Building a minibinder against a barstar family protein from Streptomyces

The target is a barstar family protein from an unclassified Streptomyces, and the binder is a single chain of 65 residues. Barstar itself is best known as the natural inhibitor of the ribonuclease barnase. The site poses a mixed chemical problem. Strands offer greasy leucine and valine side chains, but arginines and acidic residues sit among them, and strand edges expose backbone groups that want hydrogen-bonding partners. A binder must cover the grease, match the charges and pair with the backbone all at once. The structures and the outcomes here are computed; every change in binding is a prediction, and none has been measured.

Target sequence: MVDRLPVDEVAPESGLLYVARLDGRRMGDRDGVFARFQEELRLPDYFGWNWDALIDCLRDLRWLGAERCLLVVEHAEALLADHPGERAELLETLERLSAGSAGGAGRGRVPLRVVLLAD

Starting binder sequence: SKKEEAKEVAKELKKYIKKILEFYEKGLVPKLDWEEIEEKLGEFKTALIRLGVKNVPIFGVKPPQ

Here is the predicted structure of the unmutated complex.
Amino acid sequence: MVDRLPVDEVAPESGLLYVARLDGRRMGDRDGVFARFQEELRLPDYFGWNWDALIDCLRDLRWLGAERCLLVVEHAEALLADHPGERAELLETLERLSAGSAGGAGRGRVPLRVVLLAD
Amino acid sequence: SKKEEAKEVAKELKKYIKKILEFYEKGLVPKLDWEEIEEKLGEFKTALIRLGVKNVPIFGVKPPQ
């Protein structure tokens, strides 16, 4: 019987696509952002819970074991809604990292694509 | 109108992404075809750009020309 597999056994080991689902309503401040990214992207134990550390992790992603990463932010209007400077910086960073995933420093990095969904 | 059409395209994008999320949660990740996903996202991005959307919410995907 092979009606389903645990997510842990399927997603990272296949070498295909890793999909991360982030709920913007749980990301209203930086602690929420760090917690959601850590959980959904399985950030490594050395993640330092600051913006620079998050960006370094997002530039890497090799621990996922996938060839590509799709990051979906749901309820994106709630993401850092009361912190517009941090919101703008995060979104600009995600766009920059996604645009540059094919080249640059950090060889062997997993290409990143981002979709923001609003209600 | 272009504004109404843009809302419909955004609704279809959301539906498409929801299907991917459901497929992934069912443990069918190896059956997801990245090339098909990227091509479809490019079509959505192109449509939204043509309809005048300023901040298209799709990063890293090049719109087809």

In the starting model, binder helix 1 lays Leu13, Ile17 and Leu21 near target Val72, Val115 and Leu117, while binder Glu25 forms a salt bridge with target Arg21. Binder helix 2 brings Trp34 to target Leu17 and Arg68, and Glu38 to target Arg113. A binder strand holding Pro57 and Phe59 pairs with target Leu116 and Val114 through backbone hydrogen bonds. This design is the first baseline.

Q: Trial 1 makes one edit in helix 1, p.Lys14Gln. Keep or toss, binding-wise?

A: Either; binding is predicted to be about the same, and the baseline stays. Lys14 rests against target Leu117 and forms a salt bridge with target Asp119. Gln14 keeps only the first contact. Glutamine has no charge to offer Asp119, so that salt bridge probably adds little here.

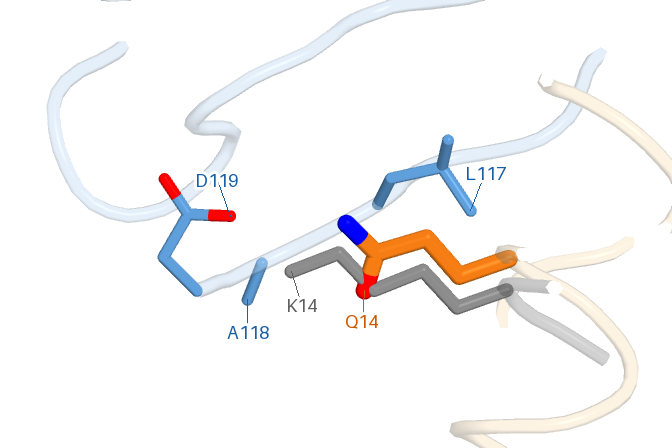
Close-up of p.Lys14Gln, with the old side chain gray, the new one orange and target residues Leu117, Ala118 and Asp119 blue. Dashes in these pictures mark polar contacts in a single prediction; the text counts only contacts that most of the models share.

Q: Trial 2 pairs p.Ile37Lys in helix 2 with p.Val61Asn in a loop. Would this variant be preferred over the baseline for engaging the target?

A: No, the baseline is predicted to bind far better, and it stays. Ile37 only grazes target Leu17, while Val61 sits against target Arg113. The variant has no reliable modelled placement, so its new contacts cannot be read. Both edits swap a greasy side chain for a polar one, which may be the trouble, but the two are not separated.

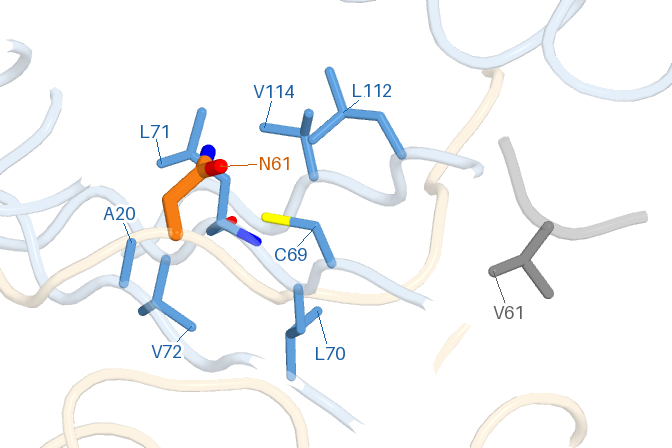
Close-up of p.Val61Asn laid onto the earlier design's pose, with target residues including Leu70, Val72, Leu112 and Val114.

Q: Trial 3 combines p.Trp34Arg in helix 2 with p.Phe59Val in the strand. Is the variant a weaker or stronger partner for the target?

A: Weaker by a wide margin, the model predicts, so the baseline stays. Trp34 covers target Leu17 and Arg68; Arg34 only brushes Arg68, a residue of like charge. Val59 keeps its backbone hydrogen bond with target Val114 but no longer reaches Leu116, probably because it is smaller. Leu13 also loses target Leu117. The share of each edit is unknown.

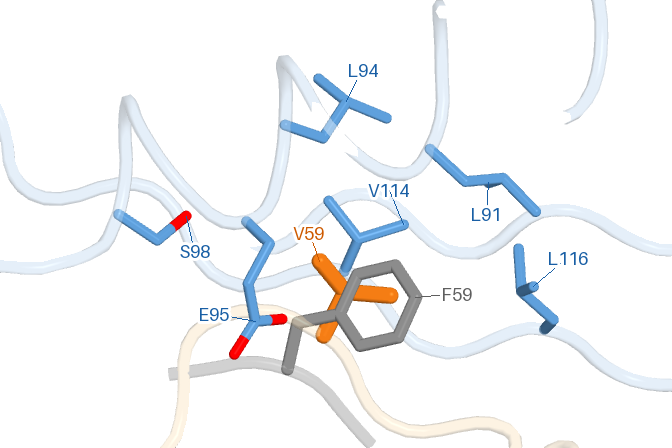
Close-up of p.Phe59Val, with target residues including Leu94, Glu95, Val114 and Leu116.

Q: Trial 4 makes four edits: p.Leu13Lys, p.Leu21Gln and p.Glu25Lys in helix 1, and p.Leu32Ile in a loop. Is binding to the target worse or better with them?

A: Much worse, by prediction, and the baseline stays. Leu13 and Leu21 cover target Leu117 and Val72, Glu25 pairs with target Arg21, and Leu32 has only a marginal contact with Leu17. No dependable complex is modelled for the variant. Lys25 would put a positive charge where Arg21 had an acidic partner, a likely part of the loss, though not an isolated one.

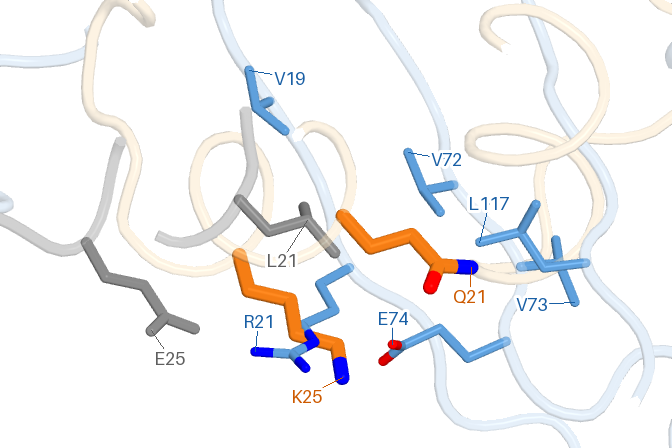
Close-up of p.Leu21Gln and p.Glu25Lys laid onto the earlier design's pose, with target residues including Arg21, Val72 and Glu74.

Q: Trial 5 makes one edit in the strand, p.Pro57Lys. After it, does the binder bind the target more or less avidly?

A: More avidly, it is predicted, and Lys57 joins the baseline. Residue 57 itself keeps the same contacts: a backbone hydrogen bond with target Leu116 and packing against it. Nearby, Asn55 gains a backbone hydrogen bond with target Ala118, and Val56 reaches Leu117. Lysine has the backbone N-H that proline lacks, which may suit a pairing strand better. Lys18 loses its salt bridge with target Glu74, but also its closeness to the like-charged Arg21.

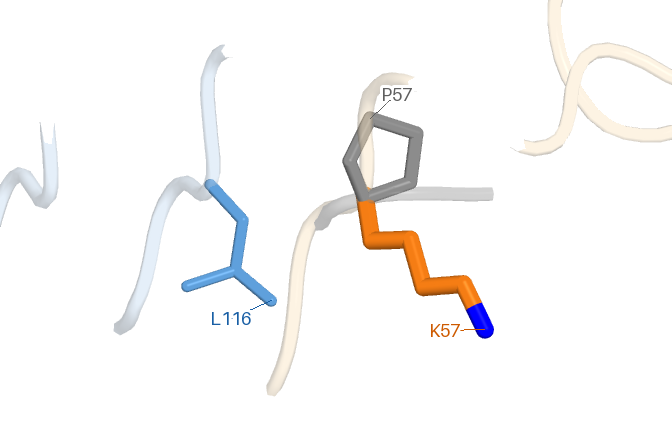
Close-up of p.Pro57Lys, with target residue Leu116.

Q: Trial 6 makes four edits: p.Lys14Arg in helix 1, p.Trp34Phe in helix 2, p.Asn55Lys in a loop and p.Val56Ile in the strand. Keep or toss, binding-wise?

A: Keep; binding is predicted to improve, and all four edits enter the baseline. Arg14 retains a side-chain hydrogen bond to the backbone of target Ala118 and adds a salt bridge with Asp119. Lys55 now reaches Asp119 too. Phe34 stays against target Leu17 and Arg68, gaining Gly15 and Glu67 but giving up Arg113. Ile56 still covers Leu117. Positive charge near Asp119 plausibly helps, but the pose shifts and the credit cannot be divided.

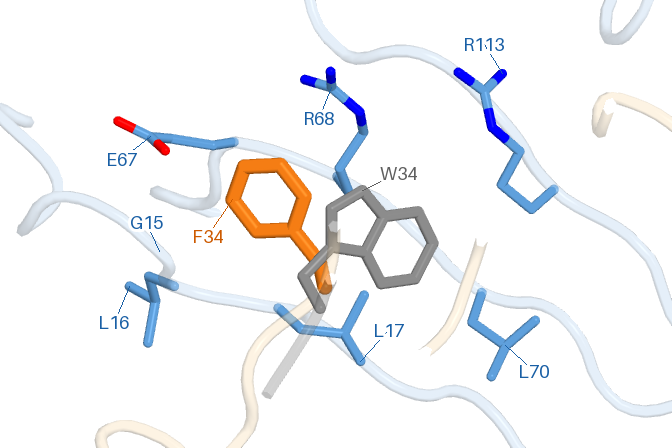
Close-up of p.Trp34Phe, with target residues including Gly15, Leu17, Glu67 and Arg68.

Q: Trial 7 makes four edits: p.Arg14Asp, p.Tyr24Phe and p.Glu25Phe in helix 1, and p.Leu32Phe in a loop. Would this variant be preferred over the baseline for engaging the target?

A: No, the baseline is predicted to bind far better, and it stays. Arg14 and Glu25 hold salt bridges with target Asp119 and Arg21. Tyr24 lies against target Tyr18 and Val19, and its side chain hydrogen-bonds to the Val19 backbone. Leu32 is peripheral. The variant's pose cannot be trusted. Asp14 would bring like charge to Asp119, one probable fault among four edits.

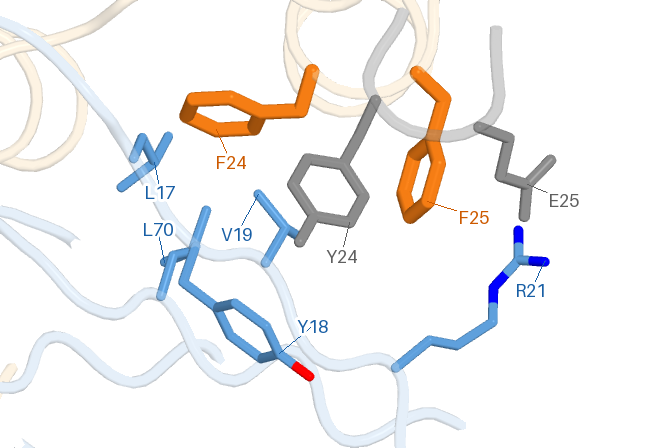
Close-up of p.Tyr24Phe and p.Glu25Phe laid onto the earlier design's pose, with target residues including Tyr18, Val19 and Arg21.

Q: Trial 8 makes two edits in helix 1, p.Glu8Lys and p.Tyr24Ala. Is the variant a weaker or stronger partner for the target?

A: Apparently neither; predicted binding is about level, and the baseline stays. Residue 8 has no steady target contact before or after. Ala24 loses target Tyr18 and the hydrogen bond to the Val19 backbone, yet still meets Val19, which Ile20 now touches as well. That new contact may partly make up for the smaller side chain.

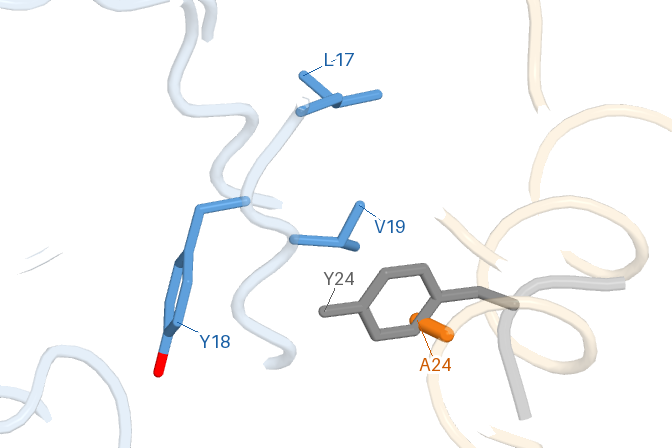
Close-up of p.Tyr24Ala, with target residues Leu17, Tyr18 and Val19.

Q: Trial 9 pairs p.Val29Tyr in a loop with p.Thr46Ser in helix 2. Is binding to the target worse or better with them?

A: Better, by prediction, and both edits join the baseline. Val29 sits against target Leu17, whereas Tyr29 lies against Glu13 and Ser14. Residue 46 makes no steady target contact in either form, and Phe34 loses Gly15. The larger, partly polar tyrosine may suit this more polar patch, though the pair was not split.

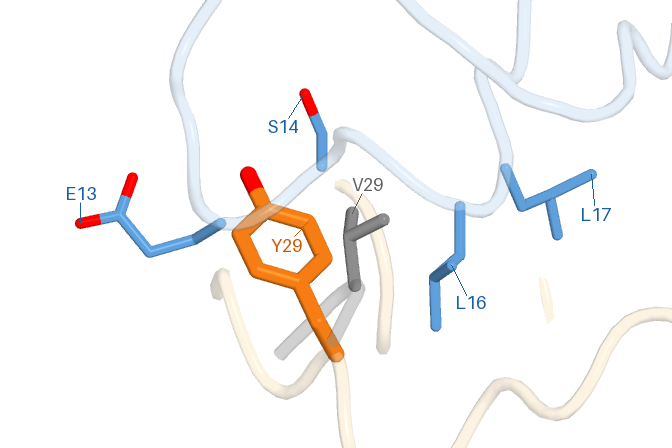
Close-up of p.Val29Tyr, with target residues Glu13, Ser14, Leu16 and Leu17.

Q: Trial 10 pairs p.Phe34Asp in helix 2 with p.Phe59Ala in the strand. After these edits, does the binder bind the target more or less avidly?

A: Far less avidly, it is predicted, and the baseline stays. Phe34 covers target Leu16, Leu17, Glu67 and Arg68. Phe59 lies against Leu94, Glu95, Val114 and Leu116. No convincing complex is modelled once both change. Two aromatic surfaces disappear together, which probably costs greasy contact, but neither loss is isolated.

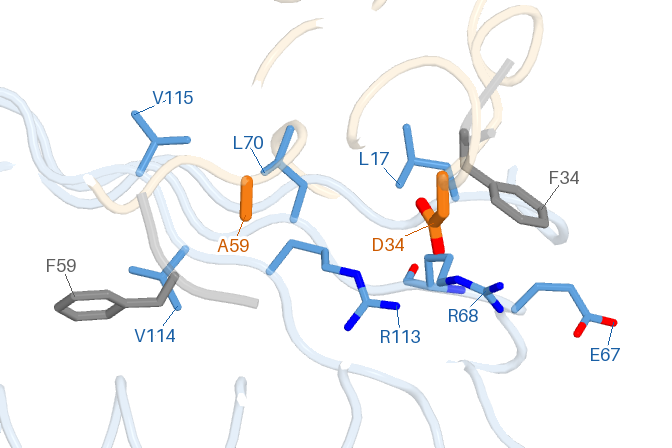
Close-up of p.Phe59Ala and p.Phe34Asp laid onto the earlier design's pose, with target residues including Leu17, Glu67, Arg68 and Val114.

Q: Trial 11 makes four edits: p.Arg14Glu, p.Ile20Glu and p.Leu21Ala in helix 1, and p.Gly60Arg in a loop. Keep or toss, binding-wise?

A: Toss; binding is predicted to worsen greatly, and the baseline stays. Arg14 pairs with target Asp119, Ile20 lightly meets Val19 and Leu70, Leu21 covers Arg21 and Val72, and the Gly60 backbone hydrogen-bonds to Arg113. The model cannot place the variant with confidence. Glu14 would set like charge near Asp119, a likely contributor that the other three edits obscure.

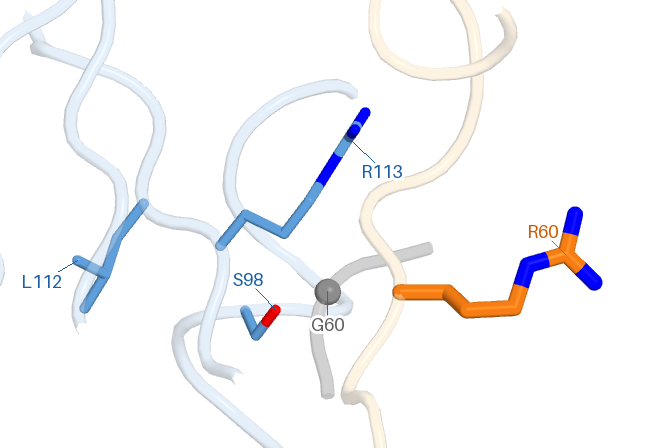
Close-up of p.Gly60Arg, with target residues Ser98, Leu112 and Arg113.

Q: Trial 12 makes a single loop edit, p.Gly60Ala. Would this variant be preferred over the baseline for engaging the target?

A: No, the baseline is predicted to bind far better, and it stays. The Gly60 backbone hydrogen-bonds to target Arg113; with Ala60, the modelled complex is no longer reliable. Alanine adds just one methyl group, so there may be little room for any side chain here. This time the edit stands alone, so the predicted loss belongs to it.

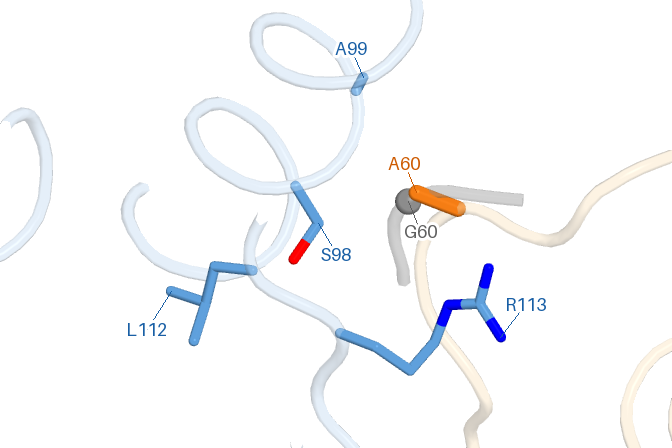
Close-up of p.Gly60Ala, with target residues Ser98, Ala99, Leu112 and Arg113.

Q: Trial 13 makes four edits: p.Ile17Trp in helix 1, and p.Lys57Gln, p.Ile58Met and p.Phe59His in the strand. Is the variant a weaker or stronger partner for the target?

A: Much weaker, the model predicts, and the baseline stays. Ile17 covers target Val72 and Val115, Ile58 also covers Val115, and Lys57 and Phe59 pair with the backbones of Leu116 and Val114. The variant yields no pose worth reading. His59 is more polar than phenylalanine and may suit the greasy surroundings less well, but four changes came at once.

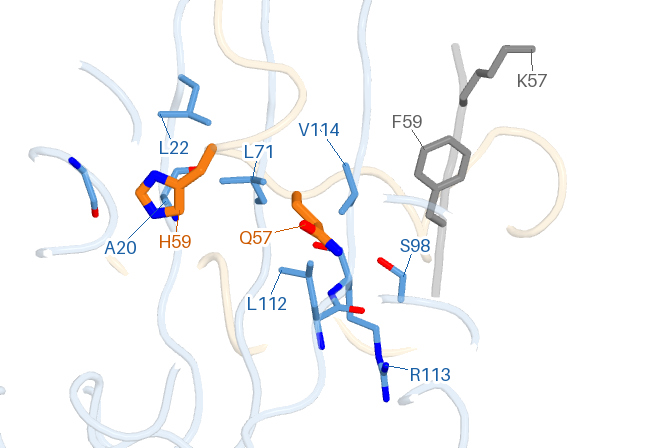
Close-up of p.Phe59His and p.Lys57Gln laid onto the earlier design's pose, with target residues including Ser98, Leu112, Arg113 and Val114.

Q: Trial 14 pairs p.Tyr24His in helix 1 with p.Ile56Thr in the strand. Is binding to the target worse or better with them?

A: Much worse, by prediction, and the baseline stays. His24 keeps target Val19 but loses Tyr18 and the hydrogen bond to the Val19 backbone. Thr56 loses Leu117, perhaps because it is smaller and more polar than isoleucine. The pose shifts: Leu13 picks up Leu117, while Lys55 loses Ala118 and Phe34 loses Glu67. Which edit matters more is unresolved.

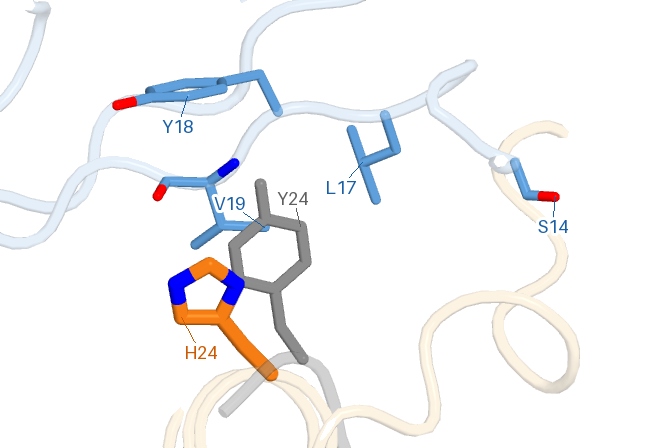
Close-up of p.Tyr24His, with target residues Ser14, Leu17, Tyr18 and Val19.

Q: Trial 15 makes four edits: p.Leu32Ile in a loop, p.Glu38Pro in helix 2, and p.Lys57Glu and p.Ile58Leu in the strand. After them, does the binder bind the target more or less avidly?

A: Far less avidly, it is predicted, and the baseline stays. Glu38 forms salt bridges with target Arg68 and Arg113, Lys57 pairs with Leu116, Ile58 covers Val115, and Leu32 only skims Leu17. The variant's placement is too uncertain to interpret. Pro38 carries no charge for the two arginines, a probable cost, though not a separately tested one.

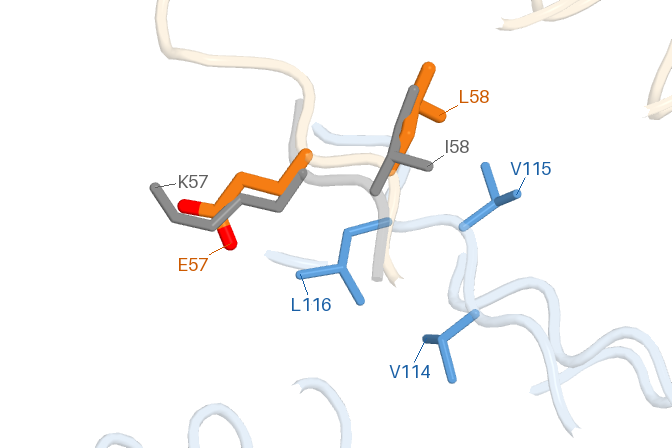
Close-up of p.Ile58Leu and p.Lys57Glu, with target residues Val114, Val115 and Leu116.

Q: Trial 16 makes four edits: p.Arg14Asn in helix 1, p.Tyr29Phe in a loop, and p.Glu38Arg and p.Leu41Glu in helix 2. Keep or toss, binding-wise?

A: Toss; binding is predicted to worsen greatly, and the baseline stays. Arg14 pairs with target Asp119, Tyr29 lies against Glu13 and Ser14, Glu38 holds Arg68 and Arg113, and Leu41 covers Val115. No sound pose emerges for the variant. Arg38 would meet two arginines of like charge, a likely contributor among the four.

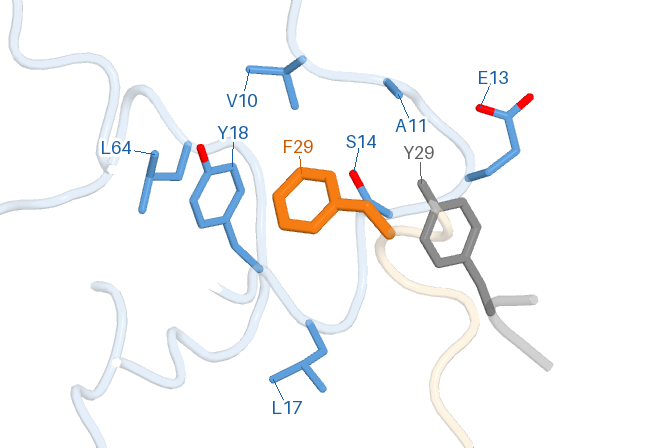
Close-up of p.Tyr29Phe laid onto the earlier design's pose, with target residues including Glu13, Ser14 and Leu17.

The overall best is the design from trial 9. It carries Arg14, Tyr29, Phe34, Ser46, Lys55, Ile56 and Lys57, and is predicted to bind far better than the start.

Final binder sequence: SKKEEAKEVAKELRKYIKKILEFYEKGLYPKLDFEEIEEKLGEFKSALIRLGVKKIKIFGVKPPQ

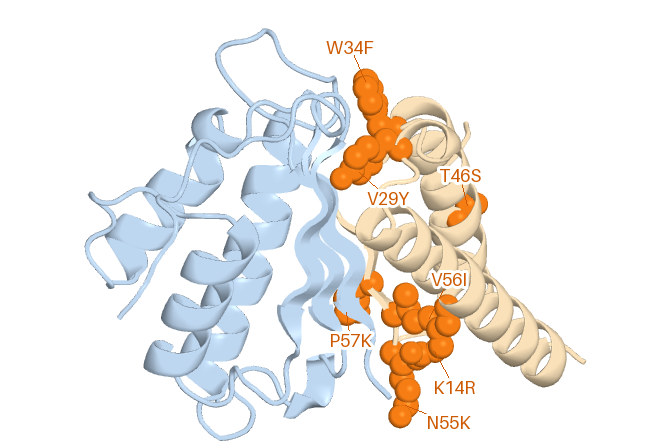
The whole final complex, with the target pale blue, the binder pale orange and the side chains that differ from the start shown as orange spheres.

What does this target want from a binder? The predictions favor greasy side chains at 17, 21, 41, 56 and 58, facing target Val72, Val115 and Leu117, and aromatic ones at 34 and 59. Polar, charged or much smaller replacements at these positions appear only in losing sets, always with other edits, so the blame stays shared. Even the mild changes at 58 were never tested alone.

Charge should complement the target: acidic at 25 and 38 for its arginines, and basic at 14 and 55 near Asp119. Position 14 carries a caution, since glutamine alone was level with lysine in the starting design. Acidic residues there appear only in losing sets.

In the strand, the predictions favor lysine over proline at 57, a clean single-edit result, with the backbone pairing to Leu116 and Val114 kept intact. Glycine at 60 is the firmest rule, because alanine alone is predicted to be very costly. Tyrosine at 29 belongs to a winning pair. Tyrosine at 24 makes good contacts but looks less essential, since alanine there, alongside a change at 8, came out level.